The target is a bacterial HMA domain-containing protein.

Target sequence: MLDEFRLRADSLEFRGGWYNAAMTLVEVTYELQSPLTEQQLRHLGEFANTYGLRRFRIDESKKQLSFEYDASRLRETQVAHALGQARIAVARKVN

Starting minibinder sequence: SKEDEKLVKKIAKKIVKMFKNGDKGASKYFDEAAEEFYKRGLLKKFVEKLEEAAEKFPDSAFGELEIKIHRLKRLLKQ

All structures and binding effects described here are computed predictions, and none has been measured.

## Candidate 1: positions 64 and 70

Introducing glutamate 64 to arginine and histidine 70 to phenylalanine into the binder sharply decreases its predicted affinity. In the starting design, the first baseline, Glu64 rests against the target's Gly45 and Asn49. His70 lies on the target's Leu41, Ile58 and Glu60 and hydrogen-bonds to the last, a bond phenylalanine cannot make. The variant has no reliably modelled complex, so its new contacts are unknown.

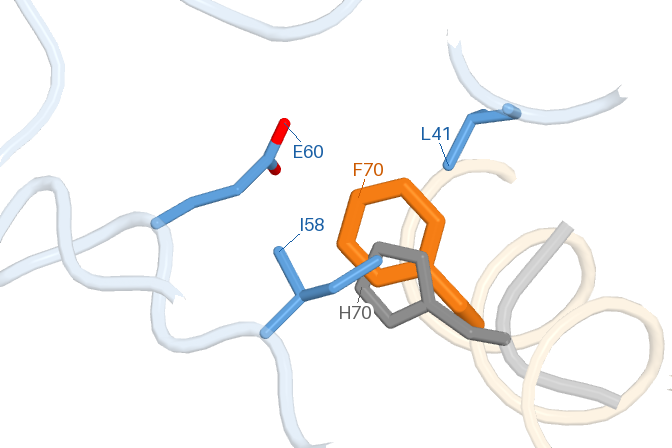
Histidine 70 to phenylalanine, with the old side chain gray, the new one orange, and the target's Leu41, Ile58 and Glu60 blue. In every panel, a dashed line is a polar contact in that particular model; the text counts only contacts that most of the models share.

## Candidate 2: positions 67 and 74

Should isoleucine 67 to tryptophan and arginine 74 to tyrosine be made, recognition is expected to deteriorate greatly. Ile67 nestles among the target's Leu41, Leu44, Gly45 and Phe56, where tryptophan may be too large. Arg74 hydrogen-bonds to the target's Leu36 backbone and forms salt bridges with Glu38 and Glu60, which neutral tyrosine cannot do. No dependable structure emerges to test either explanation.

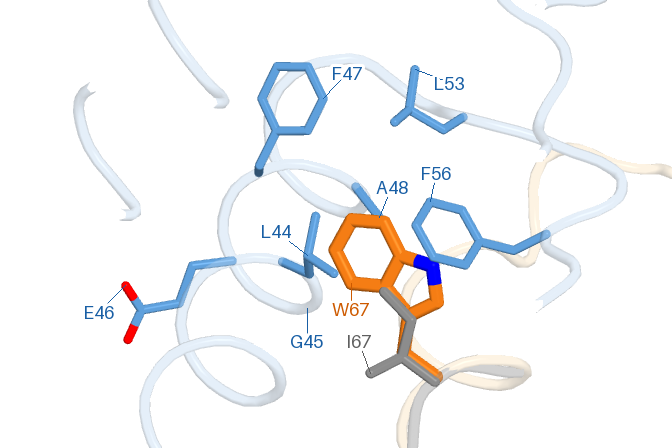
Isoleucine 67 to tryptophan, overlaid on the baseline pose near the target's Leu44, Gly45 and Phe56.

## Candidate 3: positions 64 and 71

What glutamate 64 to phenylalanine and arginine 71 to alanine do to predicted binding is reduce it severely. Alanine gives up Arg71's salt bridge to the target's Glu38 and its contact with Leu41, though it also removes a positive charge near the target's Arg42. The aromatic ring at 64 evidently does not compensate, and the binder's placement becomes uncertain.

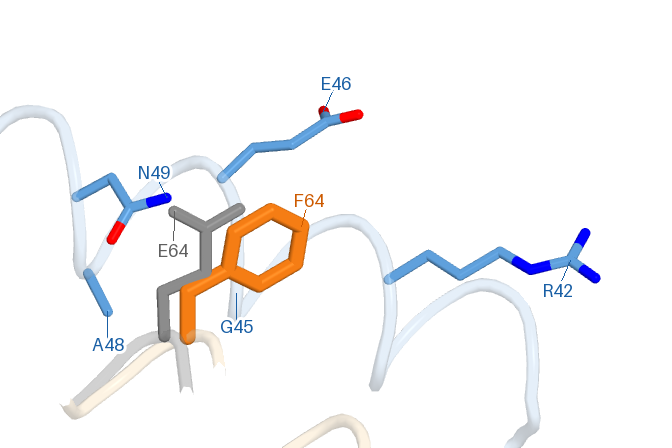
Glutamate 64 to phenylalanine, near the target's Gly45, Ala48 and Asn49.

## Candidate 4: positions 59, 61 and 64

When aspartate 59 to isoleucine, alanine 61 to serine and glutamate 64 to leucine are introduced, predicted binding declines steeply. Asp59 and Ala61 lie in the loop before the binder's fourth helix, the first making a backbone hydrogen bond with the target's Arg54, the second touching its Gly52. Branched isoleucine might distort this loop, but no trustworthy complex is available to show it.

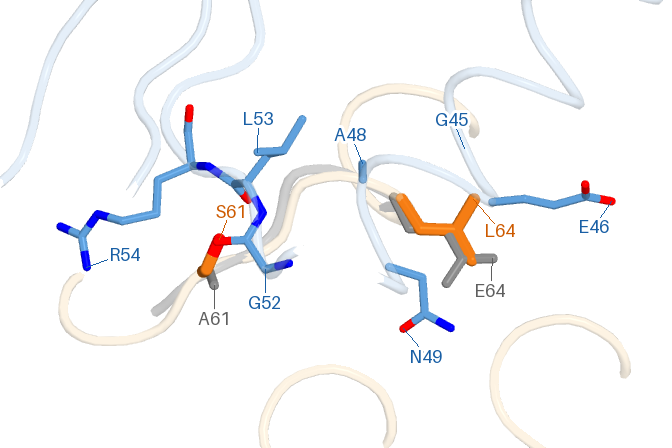
Glutamate 64 to leucine and alanine 61 to serine, overlaid on the baseline pose near the target's Gly45, Asn49 and Gly52.

## Candidate 5: positions 58, 64 and 70

Predicted binding by the variant with proline 58 to lysine, glutamate 64 to threonine and histidine 70 to lysine trails the baseline by a wide margin. Pro58 only grazes the target's Arg54 and Arg55, but may stiffen the binder's loop. Lys70 could in principle pair with the target's Glu60, yet would bring charge beside the hydrophobic Leu41 and Ile58. The binding mode is unresolved.

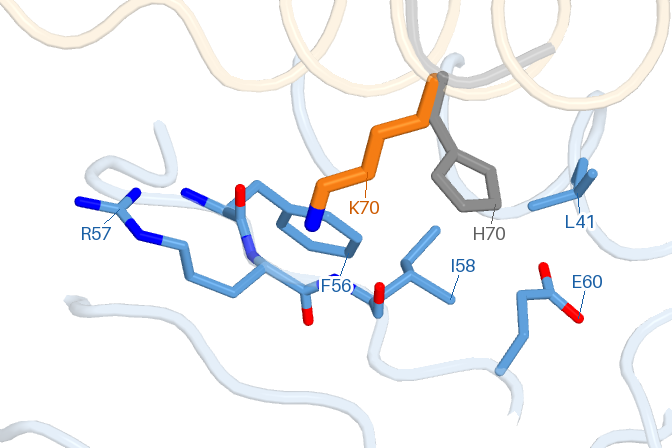
Histidine 70 to lysine, overlaid on the baseline pose near the target's Leu41, Ile58 and Glu60.

## Candidate 6: positions 61, 64 and 74

Introducing alanine 61 to serine, glutamate 64 to lysine and arginine 74 to tryptophan greatly decreases computed affinity. The model cannot place this variant with assurance. Tryptophan removes the charge that pairs Arg74 with the target's Glu38 and Glu60, a plausible cost, although the other two mutations may contribute.

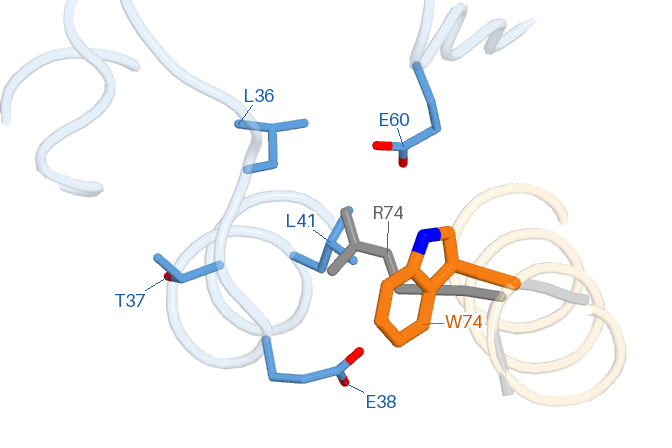
Arginine 74 to tryptophan, overlaid on the baseline pose near the target's Leu36, Glu38 and Glu60.

## Candidate 7: positions 66 and 67

Should glutamate 66 to phenylalanine and isoleucine 67 to serine be made, recognition is predicted to deteriorate badly. Glu66 leans on the target's Arg55 and hydrogen-bonds to its Phe56 backbone. Phenylalanine has no side-chain acceptor, and small, polar serine would leave Ile67's hydrophobic site underfilled. Either could explain why no convincing complex forms.

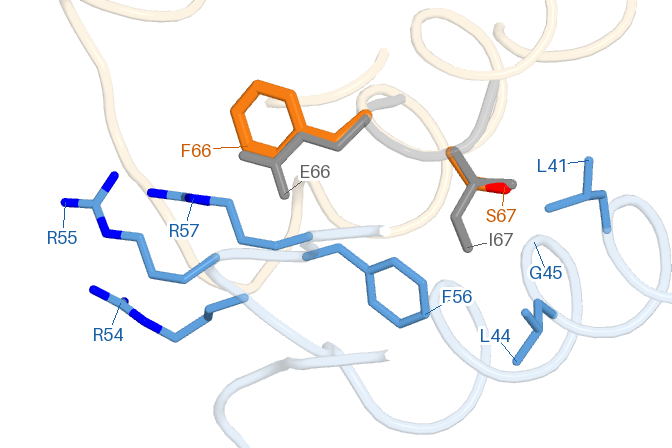
Isoleucine 67 to serine and glutamate 66 to phenylalanine, overlaid on the baseline pose near the target's Leu41, Leu44, Arg55 and Phe56.

## Candidate 8: positions 59 and 70

What aspartate 59 to glutamate and histidine 70 to leucine do to modelled binding is reduce it. Leu70 keeps histidine's three neighbours but loses the hydrogen bond to the target's Glu60, while Glu59 loses the backbone bond to the target's Arg54.

The binder also shifts. Its Glu55 and Glu66 reach the target's Arg57, and Glu66 bonds to the Ile58 backbone. However, its Gly63 and Glu64 let go of the target's Leu53, Gly45 and Asn49. The losses apparently outweigh the gains, and the starting design remains the baseline.

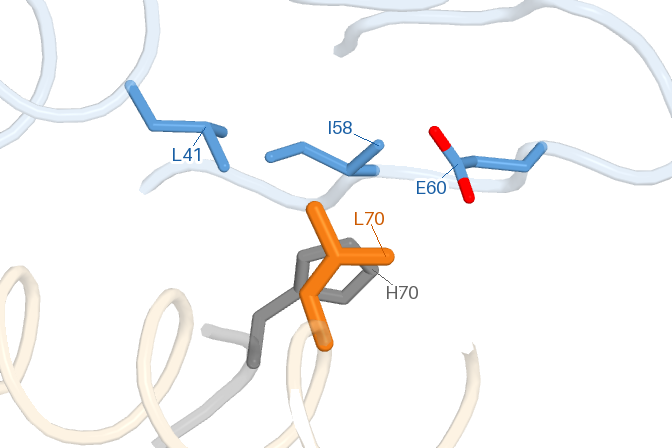
Histidine 70 to leucine, beside the target's Leu41, Ile58 and Glu60.

## Candidate 9: positions 64, 66 and 70

When glutamate 64 to arginine, glutamate 66 to aspartate and histidine 70 to phenylalanine are introduced, predicted binding improves. Asp66 keeps the hydrogen bond to the target's Phe56 backbone, adds contact with that residue and forms a salt bridge with Arg55. Phe70 covers the target's Leu41, Ile58 and Glu60, while Arg64 only brushes the target.

Nearby, the binder's Phe62 settles against the target's Arg55. Both Phe62 and Gly63 make backbone-to-backbone hydrogen bonds with the target's Arg54, replacing Gly63's bond to Leu53. The binder's Arg71 no longer crowds the target's Arg42.

This candidate differs from candidate 1 only by Asp66, so in this background the shorter acid makes the difference, perhaps by drawing the binder closer to the target's strand. All three mutations enter the baseline.

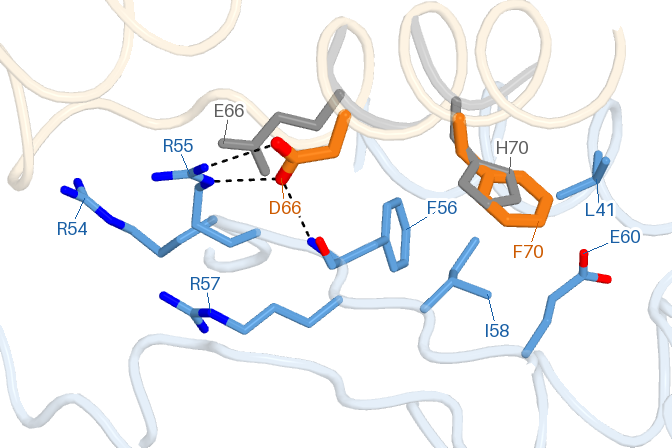
Histidine 70 to phenylalanine and glutamate 66 to aspartate, with the target's Leu41, Arg55, Phe56 and Ile58.

## Candidate 10: positions 61 and 74

Predicted binding by the variant with alanine 61 to lysine and arginine 74 to leucine falls far behind the new baseline. Ala61 sits at the fringe of the target's Leu53 and Arg54, where lysine could meet a like charge. Leucine can reproduce neither Arg74's hydrogen bond to the target's Leu36 backbone nor its salt bridge to Glu60. The resulting structure is too uncertain to interpret.

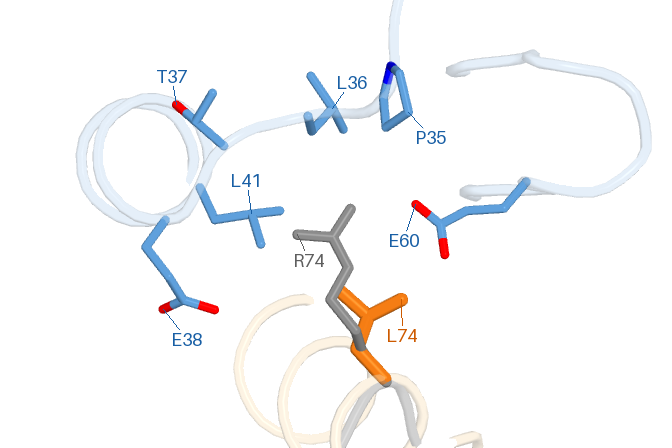
Arginine 74 to leucine, overlaid on the baseline pose near the target's Leu36, Glu38 and Glu60.

## Candidate 11: positions 59, 61 and 70

Introducing aspartate 59 to serine, alanine 61 to lysine and phenylalanine 70 to glutamine strongly decreases expected affinity. Glutamine offers the target's Leu41 and Ile58 less hydrophobic surface than the ring does, and the other mutations alter the loop facing the target's Arg54. With no credible complex, these effects cannot be separated.

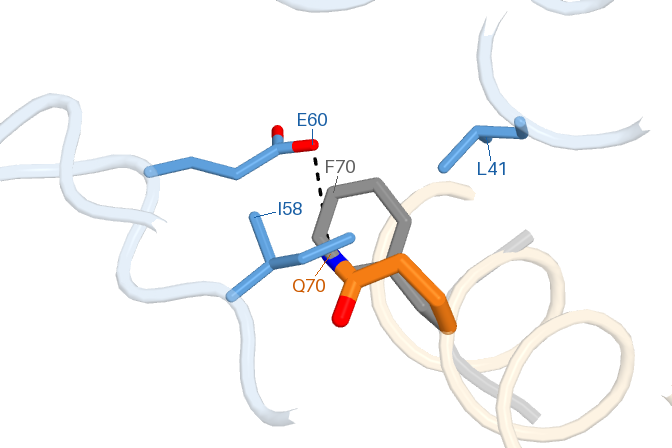
Phenylalanine 70 to glutamine, beside the target's Leu41, Ile58 and Glu60.

## Candidate 12: positions 62 and 74

Should phenylalanine 62 to glutamine and arginine 74 to histidine be made, modelled recognition will deteriorate markedly. Glutamine could retain the backbone bond to the target's Arg54, but removes the ring lying against Arg55. Histidine, shorter than arginine and mostly neutral, probably cannot link the target's Leu36 and Glu60. The binder finds no well-defined position.

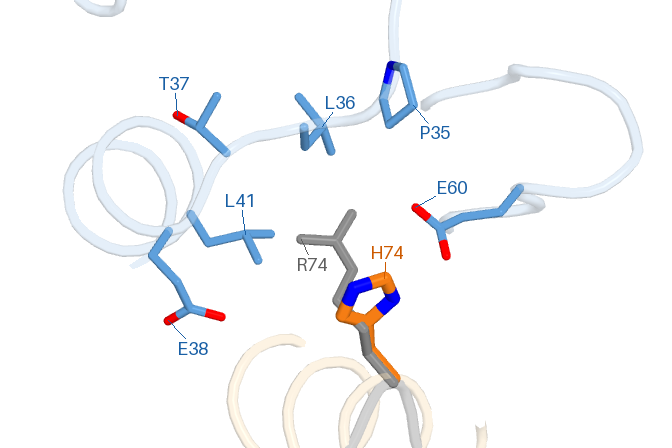
Arginine 74 to histidine, overlaid on the baseline pose near the target's Leu36, Glu38 and Glu60.

## Candidate 13: positions 57 and 59

What phenylalanine 57 to aspartate and aspartate 59 to asparagine do to predicted binding is improve it. Asn59 preserves the backbone hydrogen bond to the target's Arg54 and adds contact with Met23, a nonpolar neighbour that may suit an amide better than an acid. Binder position 57 makes no lasting target contact before or after.

The binder's Glu55 also gains salt bridges to the target's Arg55 and Arg57, and its Ala61 closes against Arg54. This suggests a better-seated loop, though neither mutation can be credited alone. Both join the baseline.

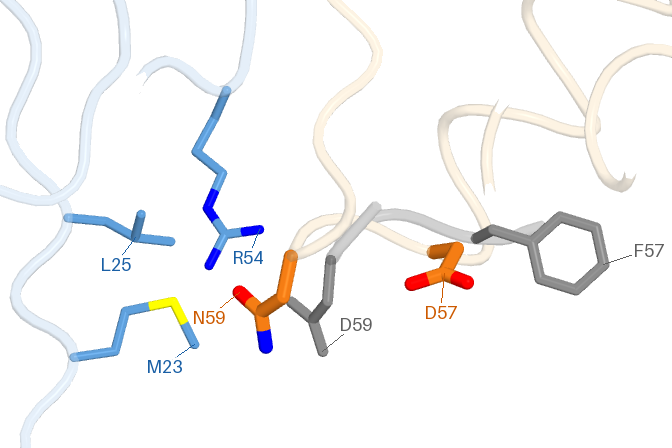
Aspartate 59 to asparagine and phenylalanine 57 to aspartate, with the target's Met23, Leu25 and Arg54.

## Candidate 14: positions 60, 61 and 71

When serine 60 to tyrosine, alanine 61 to methionine and arginine 71 to glutamine are introduced, predicted binding declines sharply. The larger loop residues gain no partners: Tyr60 still only skims the target, and Met61 meets its Arg54 as alanine did. Gln71 reduces the salt bridge with the target's Glu38 to a hydrogen bond.

The binder's Asn59 loses its bond to the target's Arg54, and its Arg64 trades contact with the target's Ala48 for a hydrogen bond to Asn49. Weakened anchoring in both loop and helix may explain the drop.

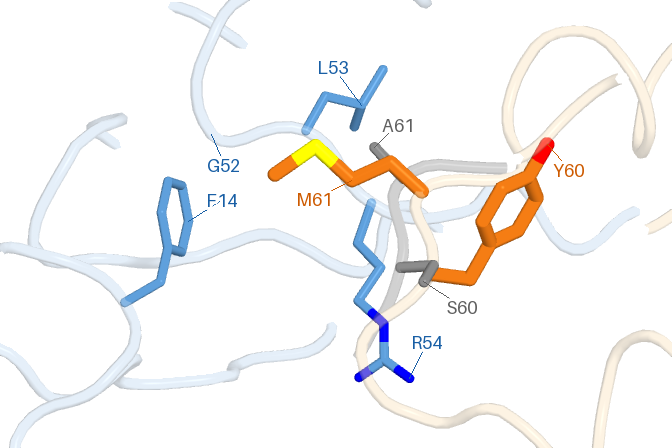
Alanine 61 to methionine and serine 60 to tyrosine, near the target's Gly52, Leu53 and Arg54.

## Candidate 15: positions 66, 70 and 74

Computed binding by the variant with aspartate 66 to tyrosine, phenylalanine 70 to glycine and arginine 74 to isoleucine lags far behind the baseline. The mutations remove the charges that pair with the target's Arg55 and Glu60, along with the ring covering its Leu41 and Ile58. Glycine may also weaken the binder's helix. No reliable arrangement is found.

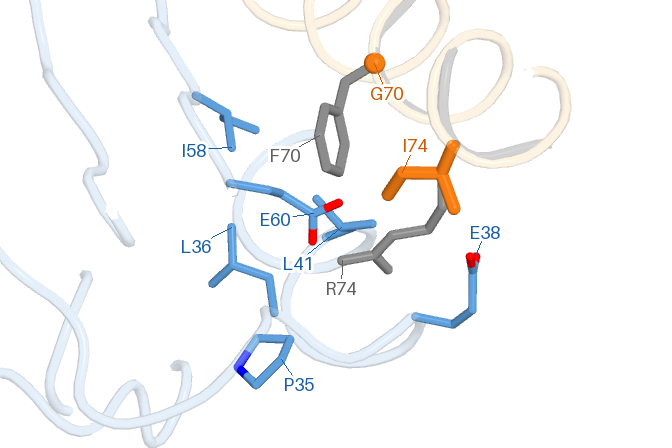
Arginine 74 to isoleucine and phenylalanine 70 to glycine, overlaid on the baseline pose near the target's Leu36, Leu41, Ile58 and Glu60.

## Candidate 16: positions 55, 64 and 66

Introducing glutamate 55 to lysine, arginine 64 to glutamine and aspartate 66 to glutamate greatly decreases predicted affinity. Lys55 would face the target's Arg55 and Arg57 with a repelling charge, and Gln64 replaces the residue touching the target's Ala48. Glu66 restores the longer acid of candidate 1. The complex is again ill-defined, consistent with a preference for aspartate but not proof of it.

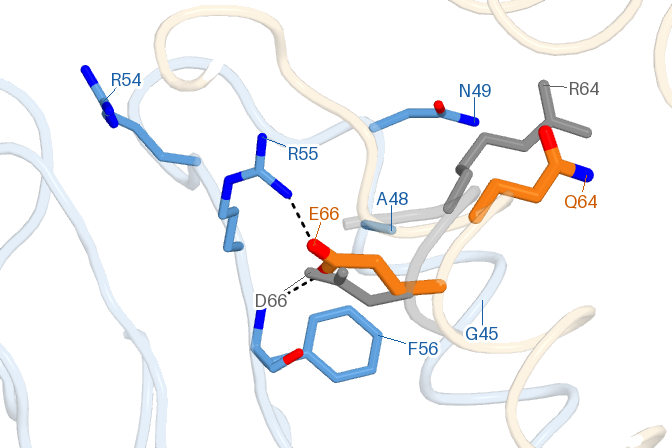
Aspartate 66 to glutamate and arginine 64 to glutamine, near the target's Ala48, Arg55 and Phe56.

## Candidate 17: positions 62 and 67

Should phenylalanine 62 to aspartate and isoleucine 67 to tyrosine be made, recognition is expected to deteriorate severely. Aspartate might attract the target's Arg55, but sacrifices the ring resting on it. Tyrosine brings bulk and a hydroxyl to the site formed by the target's Leu41, Leu44 and Phe56. These remain inferences, since the variant docks unconvincingly.

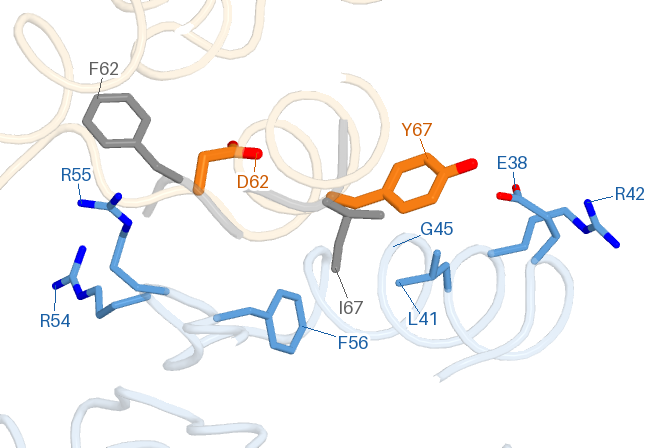
Isoleucine 67 to tyrosine and phenylalanine 62 to aspartate, overlaid on the baseline pose near the target's Leu41, Arg55 and Phe56.

## Candidate 18: positions 55, 62 and 63

What glutamate 55 to leucine, phenylalanine 62 to tyrosine and glycine 63 to aspartate do to predicted binding is reduce it drastically. Leucine forfeits the salt bridges to the target's Arg55 and Arg57. Tyrosine is a modest change, but any side chain at 63 may obstruct the close backbone approach to the target's Arg54. No secure binding mode emerges.

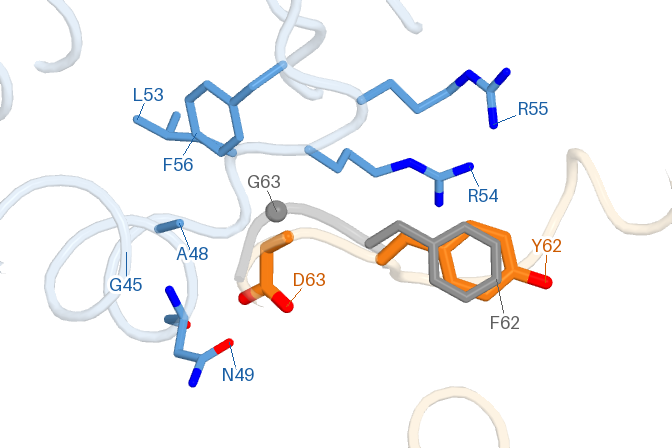
Glycine 63 to aspartate and phenylalanine 62 to tyrosine, near the target's Leu53, Arg54 and Arg55.

## What the predictions favor

The best design is candidate 13, predicted to bind far better than the start, with a confidently modelled interface. It carries Asp57, Asn59, Arg64, Asp66 and Phe70.

Final sequence: SKEDEKLVKKIAKKIVKMFKNGDKGASKYFDEAAEEFYKRGLLKKFVEKLEEAAEKDPNSAFGRLDIKIFRLKRLLKQ

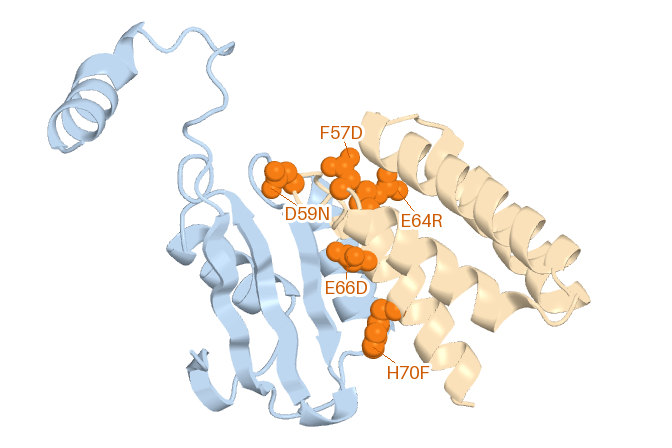
The final complex, with the target pale blue, the binder pale orange and the side chains that differ from the start as orange spheres.

The predictions favor a hydrophobic centre on the binder's fourth helix: a medium-sized aliphatic residue, Ile67, against the target's Leu41, Leu44 and Phe56, and an aromatic one, Phe70, over its Leu41 and Ile58. Complementary charges flank this centre. The binder's Arg71 and Arg74 meet the target's Glu38 and Glu60, while its Glu55 and Asp66 meet the target's basic strand around Arg55. The short acid at 66 has the most direct support, as the only mutation isolated by a comparison.

At the start of that helix and in the preceding loop, the predictions favor Asn59, Phe62 and Gly63, which together hold the target's Arg54 through backbone hydrogen bonds, and a small Ala61. Arg64 makes only a peripheral contact. The changes to avoid are removing the charge at 55, 66, 71 or 74, placing bulky or polar residues at 67, stripping the ring from 62 or 70, and adding bulk at 60, 61 or 63. Each was tried only alongside other mutations, so these cautions are inferences.